The target is TonB from Pseudomonadota: MASAQTQAATAPLIPARPVAGLASNAQPEYPELARRRREEGRVMVRVAVSADGLPGDVTVADSSGHPSLDQAAITAVRRWRFSPATQGGRPLPSIAEVPIRFHLE

The starting minibinder: SEELAQLAEQKFQIFLVMYRYYKQVAAKYGEDSFEAKVAKLMEDMAFGVYEKAADEYEAAVRREAQQ

Predicted structure:
């Protein structure tokens, strides 16, 4: 009784993560005006991930300081697919945080 | 490429720890504080390590897809 519930309660949470290699998970395009203005930065995007691995609400957790870069990141992440969080093999809804970096060479 | 995926994931989780720590320190002491500046350096280093691991993983996936 207690050992079975204890094992379930202590099963490690495996966090949600983007699925690698999918065309839907392409990095955002660099906005042309931001490129001309030489705007750079990193956006931390917060995304609700369903138990099925689909993105729900997508918000900016930490802005790049440039609204066009922030919007480009959000737009891209809304198309992404995720491996959902799991615990004891059971998929769960969760929040994922995703860094998106805009850098000019 | 399973080993590279696990490495990239490990480095990503370390980055997230440092990112959350920086946010806590910056909120408590201010972004210009010595504490926040040190935490930011640690976060930047962890992010760079993650980016390198992620790039190596993606390159390996691409090579395998060509075979």
């Amino acid at each position: 009784m207690a050992s079975a519930q204890t094992q379930a309660a202590t099963a490690p949470l495996i966090p949600a993560r983007p699925v690698a290699g999918l065309a839907s998970n392409a990095q955002p395009e660099y906005p042309e005006l931001a490129r001309r203005r030489r705007e750079e930065g990193r956006v931390m995007v917060r995304v609700a991930v369903s138990a099925d691995g689909l993105p729900g609400d997508v918000t900016v957790a930490d802005s790049s300081g440039h609204p066009s870069l922030d919007q480009a990141a959000i737009t891209a992440v809304r198309r992404w697919r995720f491996s959902p969080a799991t615990q004891g093999g059971r998929p769960l809804p969760s929040i994922a945080e995703v860094p998106i970096r805009f850098h000019l060479e | 490429s399973e080993e590279l995926a696990q490495l990239a994931e490990q480095k990503f989780q370390i980055f997230l720890v440092m990112y959350r720590y920086y946010k806590q320190v910056a909120a408590k002491y201010g972004e210009d504080s010595f504490e926040a500046k040190v935490a930011k350096l640690m976060e930047d280093m962890a992010f760079g390590v993650y980016e390198k691991a992620a790039d190596e993983y993606e390159a390996a996936v691409r090579r395998e897809a060509q075979q």

All structures and binding effects here are computed, not measured.

What happens with E43K/Y57F, when the binder's E43 forms a salt bridge with target R42 and its Y57 just grazes target A20? Predicted affinity is far lower, so the starting design remains the template, the best design so far. No reliable binding arrangement emerges. A lysine facing an arginine suggests charge repulsion, although the trial does not separate the two substitutions.

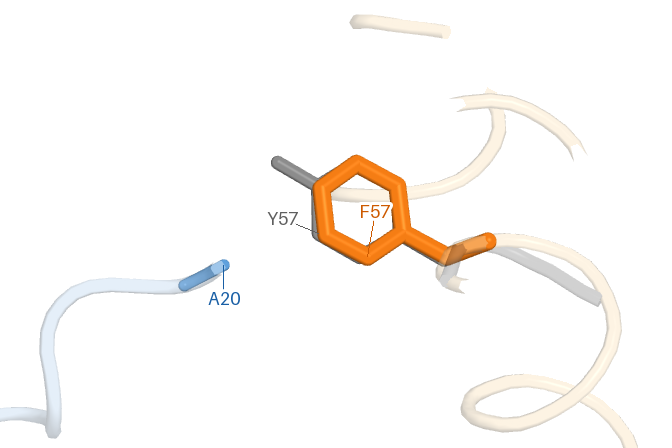
Y57F near target A20, overlaid on the earlier design's pose, with the old side chain gray, the new one orange and target residues blue. The close-ups each come from a single predicted structure, whose polar contacts are dashed; only those that persist from model to model count as bonds in the text.

How about E9W, replacing a glutamate that lies against target R17 and pairs with its charge? The variant outperforms the template in silico and takes its place. W9 gives up the salt bridge but rests against both P15 and R17 of the target. Its broad ring may cover enough of this loop to repay the loss.

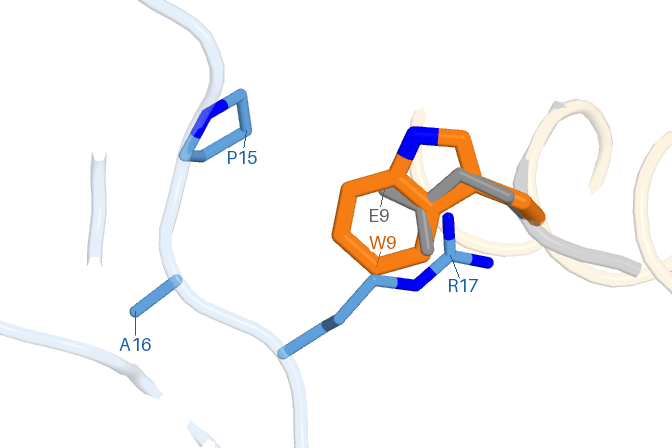
E9W beside target P15, A16 and R17.

What does E43D/Y57E do, with binder E43 paired with target R42 and binder Y57 now resting on target A20? It is predicted to strengthen binding, and both substitutions are carried forward. D43 and E57 keep those same partners, while binder E58 gains a hydrogen bond to the backbone of target G21 and binder V61 settles against target A20. The second helix may fit this loop better, though neither substitution can be credited alone.

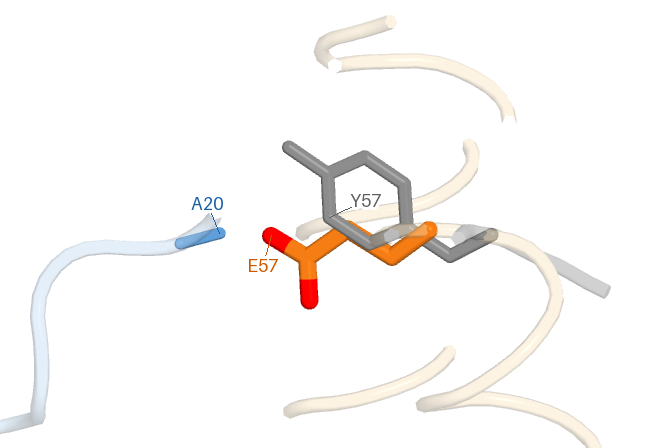
Y57E beside target A20.

Does side-chain length matter in E51D, where the glutamate both lies along target R101 and forms a salt bridge with it? Predicted affinity is lower, and the template keeps E51. Aspartate preserves the salt bridge but loses the packing, and binder E57 slips off target A20. The extra methylene of glutamate probably supplies useful contact beyond the charge.

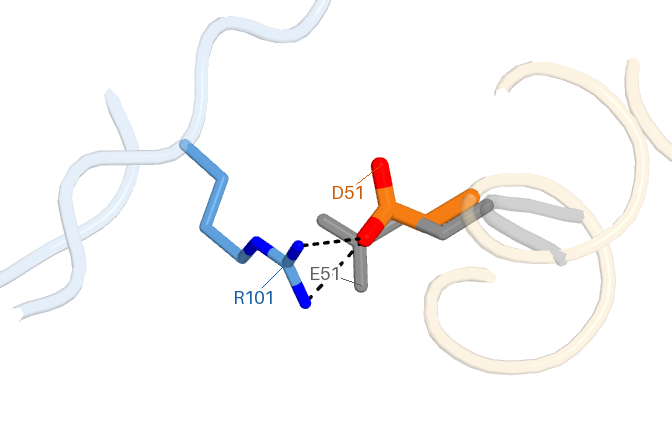
E51D beside target R101.

What should we expect from W9E/F47R, when W9 covers target P15 and R17, and F47 sits against target R42, P99 and R101? The pair underperforms badly in silico and is dropped. The binder can no longer be placed with confidence. An arginine between two target arginines is plausibly repelled where an aromatic ring fits, but the tryptophan is lost too.

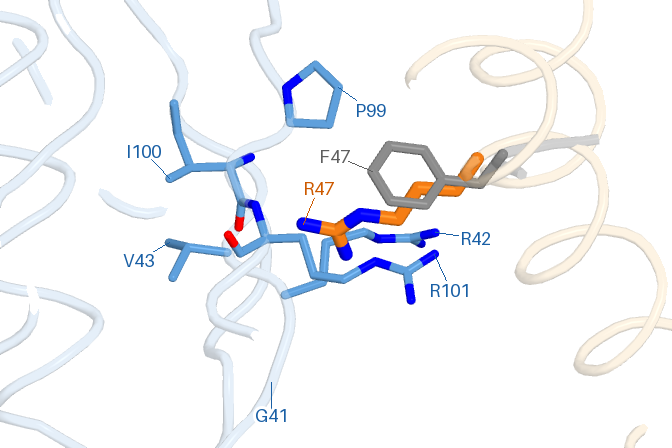
F47R, overlaid on the earlier design's pose, among target residues including R42, P99 and R101.

And K40Y/E57I, which removes a positive charge close to target R42 and replaces the glutamate resting on target A20? It is predicted to weaken binding greatly, so the template stands. Neither new residue holds a steady contact, and binder V61 loses target A20. Any relief from charge repulsion may be outweighed by a loosened hold on the loop.

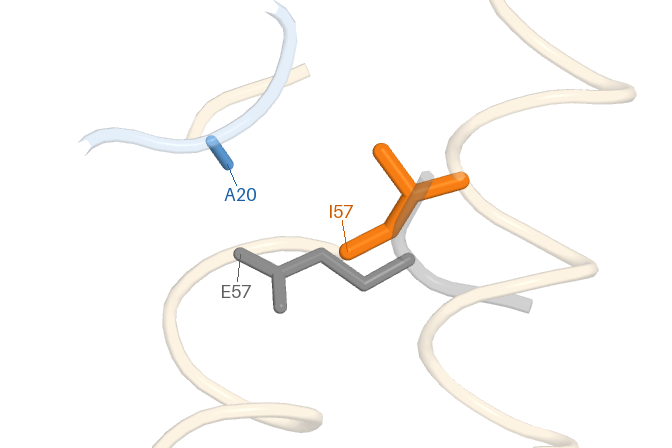
E57I near target A20.

How does F12H/V61K fare, given that F12 presses on target P99 and V61 on target A20 and G21? Predicted affinity is lower, and neither substitution is kept. H12 only brushes target E97 and P99, whereas K61 retains both loop contacts and binder Y50 comes against P99. Poorer cover of the proline by the smaller, more polar ring is a reasonable guess, though the lysine may contribute.

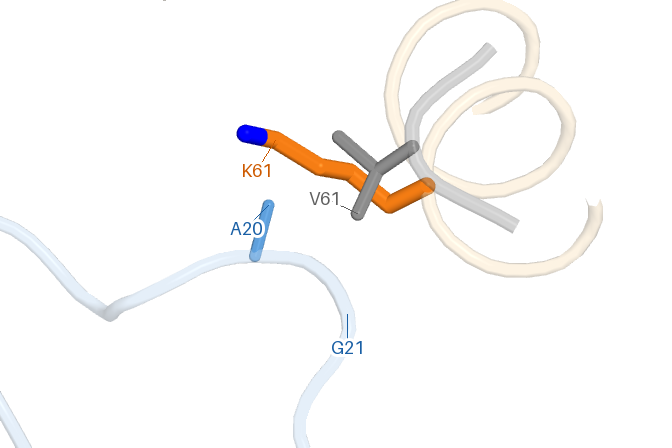
V61K beside target A20 and G21.

What follows from W9F/F15N, with W9 on target P15 and R17, and F15 nestled against target R42, M44 and P99? This variant falls far below the template in predicted affinity and is set aside. Its position on the target is uncertain. Position 9 stays aromatic, so the small polar residue at 15 is the likelier cause.

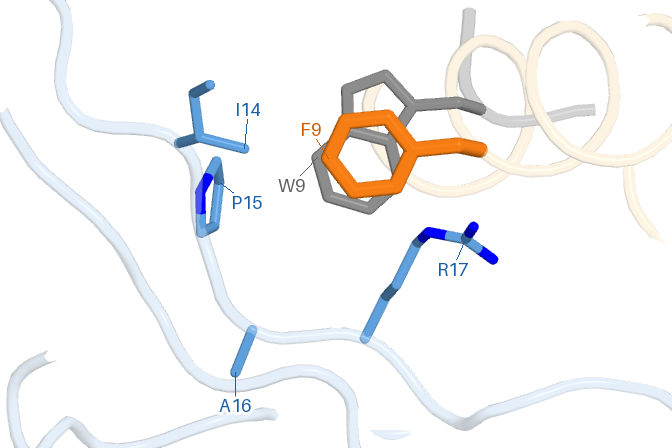
W9F beside target I14, P15, A16 and R17.

What if position 15 changes alone, as F15D, exchanging the ring on target R42, M44 and P99 for an acid? The substitution is predicted to weaken binding sharply, and F15 stays. No dependable complex is modelled. Aspartate could in principle pair with R42, but it probably cannot replace a ring's packing against methionine and proline, and burying a charge is costly.

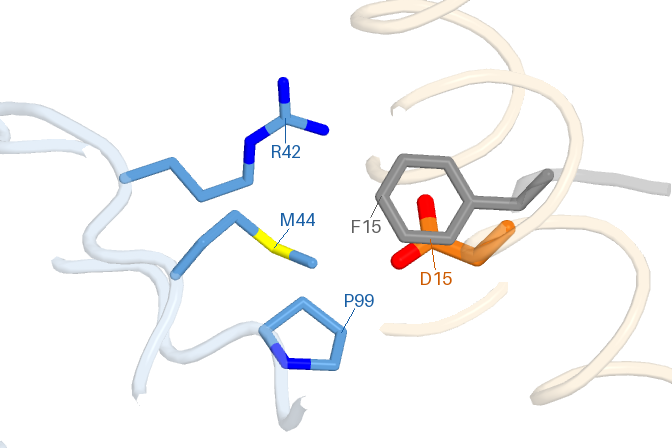
F15D beside target R42, M44 and P99.

What comes of F12W, which enlarges the ring lying on target P99? It underperforms in silico, leaving F12 in place. W12 reaches target P18 and V98 as well as P99, and binder Y50 also leans on P99. These added contacts do not explain the result, a reminder that touching more residues need not mean fitting better.

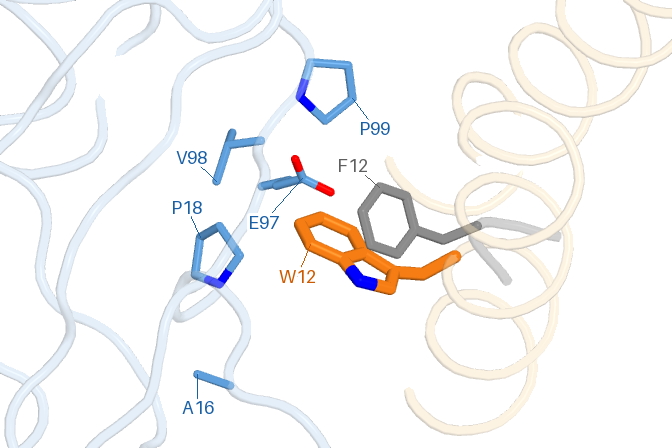
F12W among target A16, P18, E97, V98 and P99.

Does Y21M make a difference, when the tyrosine has no consistent contact with the target? Predicted affinity is about the same, and the template is retained. M21 finds no steady partner either, which probably explains the tolerance, although binder E57 does lose its contact with target A20.

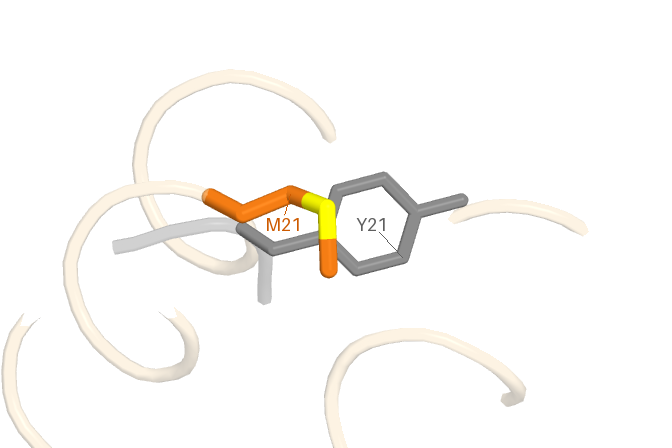
Y21M, with no target residue close enough to be drawn.

Where does W9E/E58N lead, when W9 lies over target P15 and R17, and E58 hydrogen-bonds to the backbone of target G21? Predicted affinity is higher, and this becomes the template. E9 restores the salt bridge with R17, while N58 keeps the backbone bond. Since tryptophan was preferred at 9 earlier, the shorter, neutral asparagine may be responsible, or the intervening substitutions may have changed what suits position 9. The trial cannot distinguish these readings.

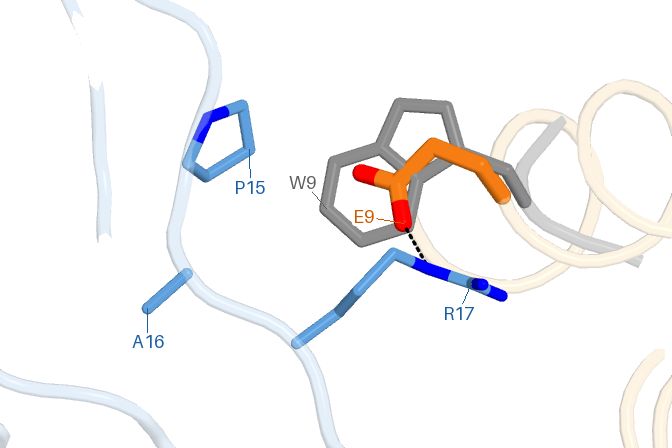
W9E beside target P15, A16 and R17.

What about Y50M, at a tyrosine that only skims target P99? It is predicted to weaken binding and is not adopted. Methionine skims the same proline, so the contacts offer no clear explanation. Perhaps the ring helps support neighbouring binder side chains.

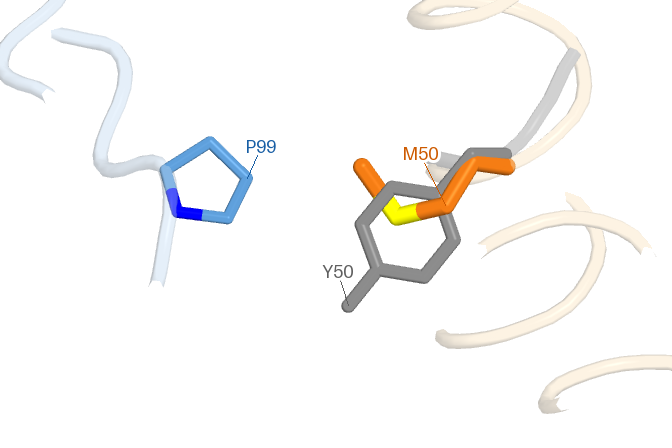
Y50M near target P99.

How does the design respond to A8D/Y19M, where A8 lightly touches target R17 and Y19 lies against target M44 and D62? It underperforms by a wide margin in silico, and the template is unchanged. No convincing bound arrangement is found. Losing the tyrosine's flat surface may matter, as may aspartate's poor helix-forming tendency.

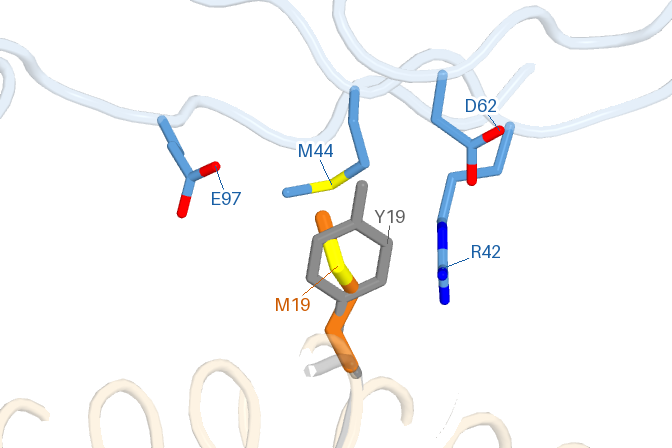
Y19M, overlaid on the earlier design's pose, near target R42, M44, D62 and E97.

What of Y19R/E57Y, with Y19 on target M44 and D62, and E57 now bridging to target R17 while touching target A20? Predicted affinity is much lower, so both substitutions are discarded. The binder's placement becomes unreliable. Arginine might pair with D62, but it also brings positive charge near target R42, and tyrosine at 57 cannot form a salt bridge. Either change could be costly.

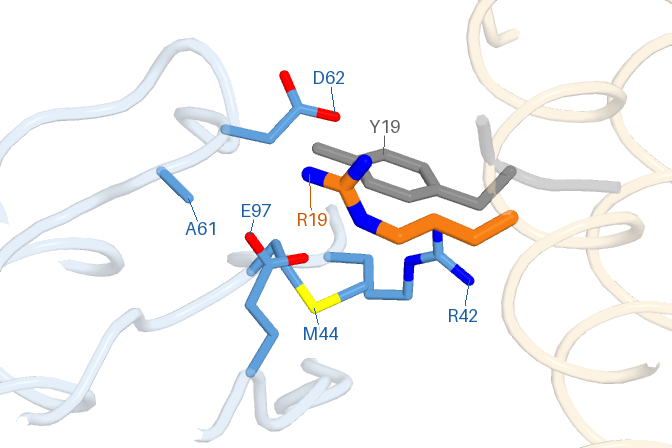
Y19R near target R42, M44, A61, D62 and E97.

What is the effect of E51D/E57W, changing the glutamate that lies along and pairs with target R101, and the one that meets target R17 and A20? The combination is predicted to weaken binding greatly and is not carried forward. D51 keeps only its salt bridge, and W57 only the contact with A20. Binder N58 and V61 both lose target G21. D51 was already unfavorable alone, and the bulky tryptophan probably adds to the cost by unsettling the fit to the loop.

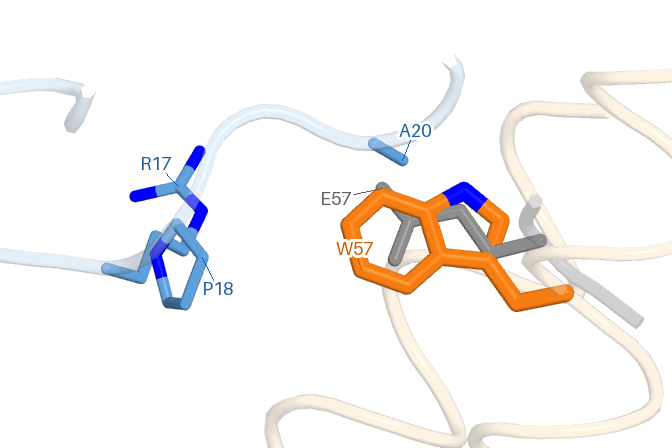
E57W beside target R17, P18 and A20.

How does F15D/V61Y compare, replacing the ring on target R42, M44 and P99 and the valine on target A20 and G21? It heavily underperforms the template in silico and is dropped. No trustworthy complex results. F15D alone behaves the same way, so this says little about tyrosine at 61.

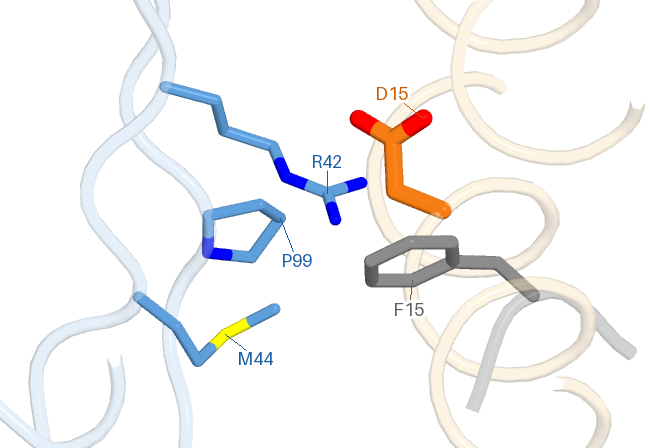
F15D near target R42, M44 and P99.

The best design overall carries E43D/Y57E/E58N, with position 9 back at its original glutamate. Its predicted affinity is far higher than that of the start, and its interface is modelled with confidence.

Its sequence: SEELAQLAEQKFQIFLVMYRYYKQVAAKYGEDSFEAKVAKLMDDMAFGVYEKAADEENAAVRREAQQ

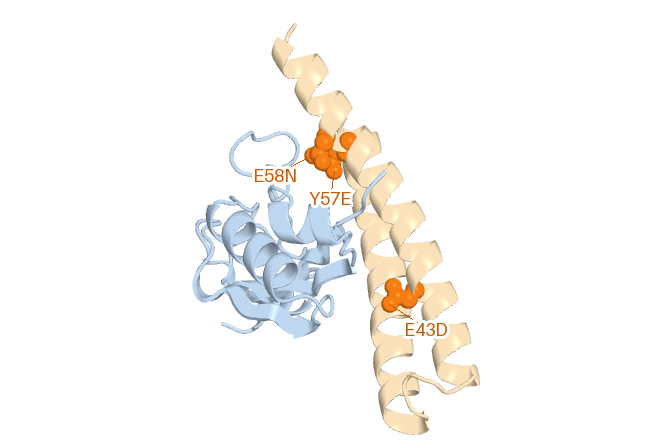
The whole final complex, with the target pale blue, the binder pale orange and side chains that differ from the start as orange spheres.

So what does TonB want from a binder? The predictions favor an aromatic core of F12, F15, Y19 and F47 over the target strands bearing R42, M44, D62, P99 and R101. The evidence is most direct for F12 and F15, since the other two were changed only in pairs. At the edge, binder Y50 is preferred to methionine.

Around that core, the favored design matches charges: binder D43 with target R42, binder E51 with target R101, and binder E9 and E57 with target R17. Binder R20 and K23 pair with target E97 and D62, though neither was varied. Binder E57, N58 and V61 hold the target's A20 and G21 loop, and position 9 can also take tryptophan.

The predictions argue against small polar or charged residues in the core, a larger ring at 12 and a shorter acid at 51. Less directly, they also discourage new positive charges facing the target's arginines and hydrophobic replacements for the glutamate at 57.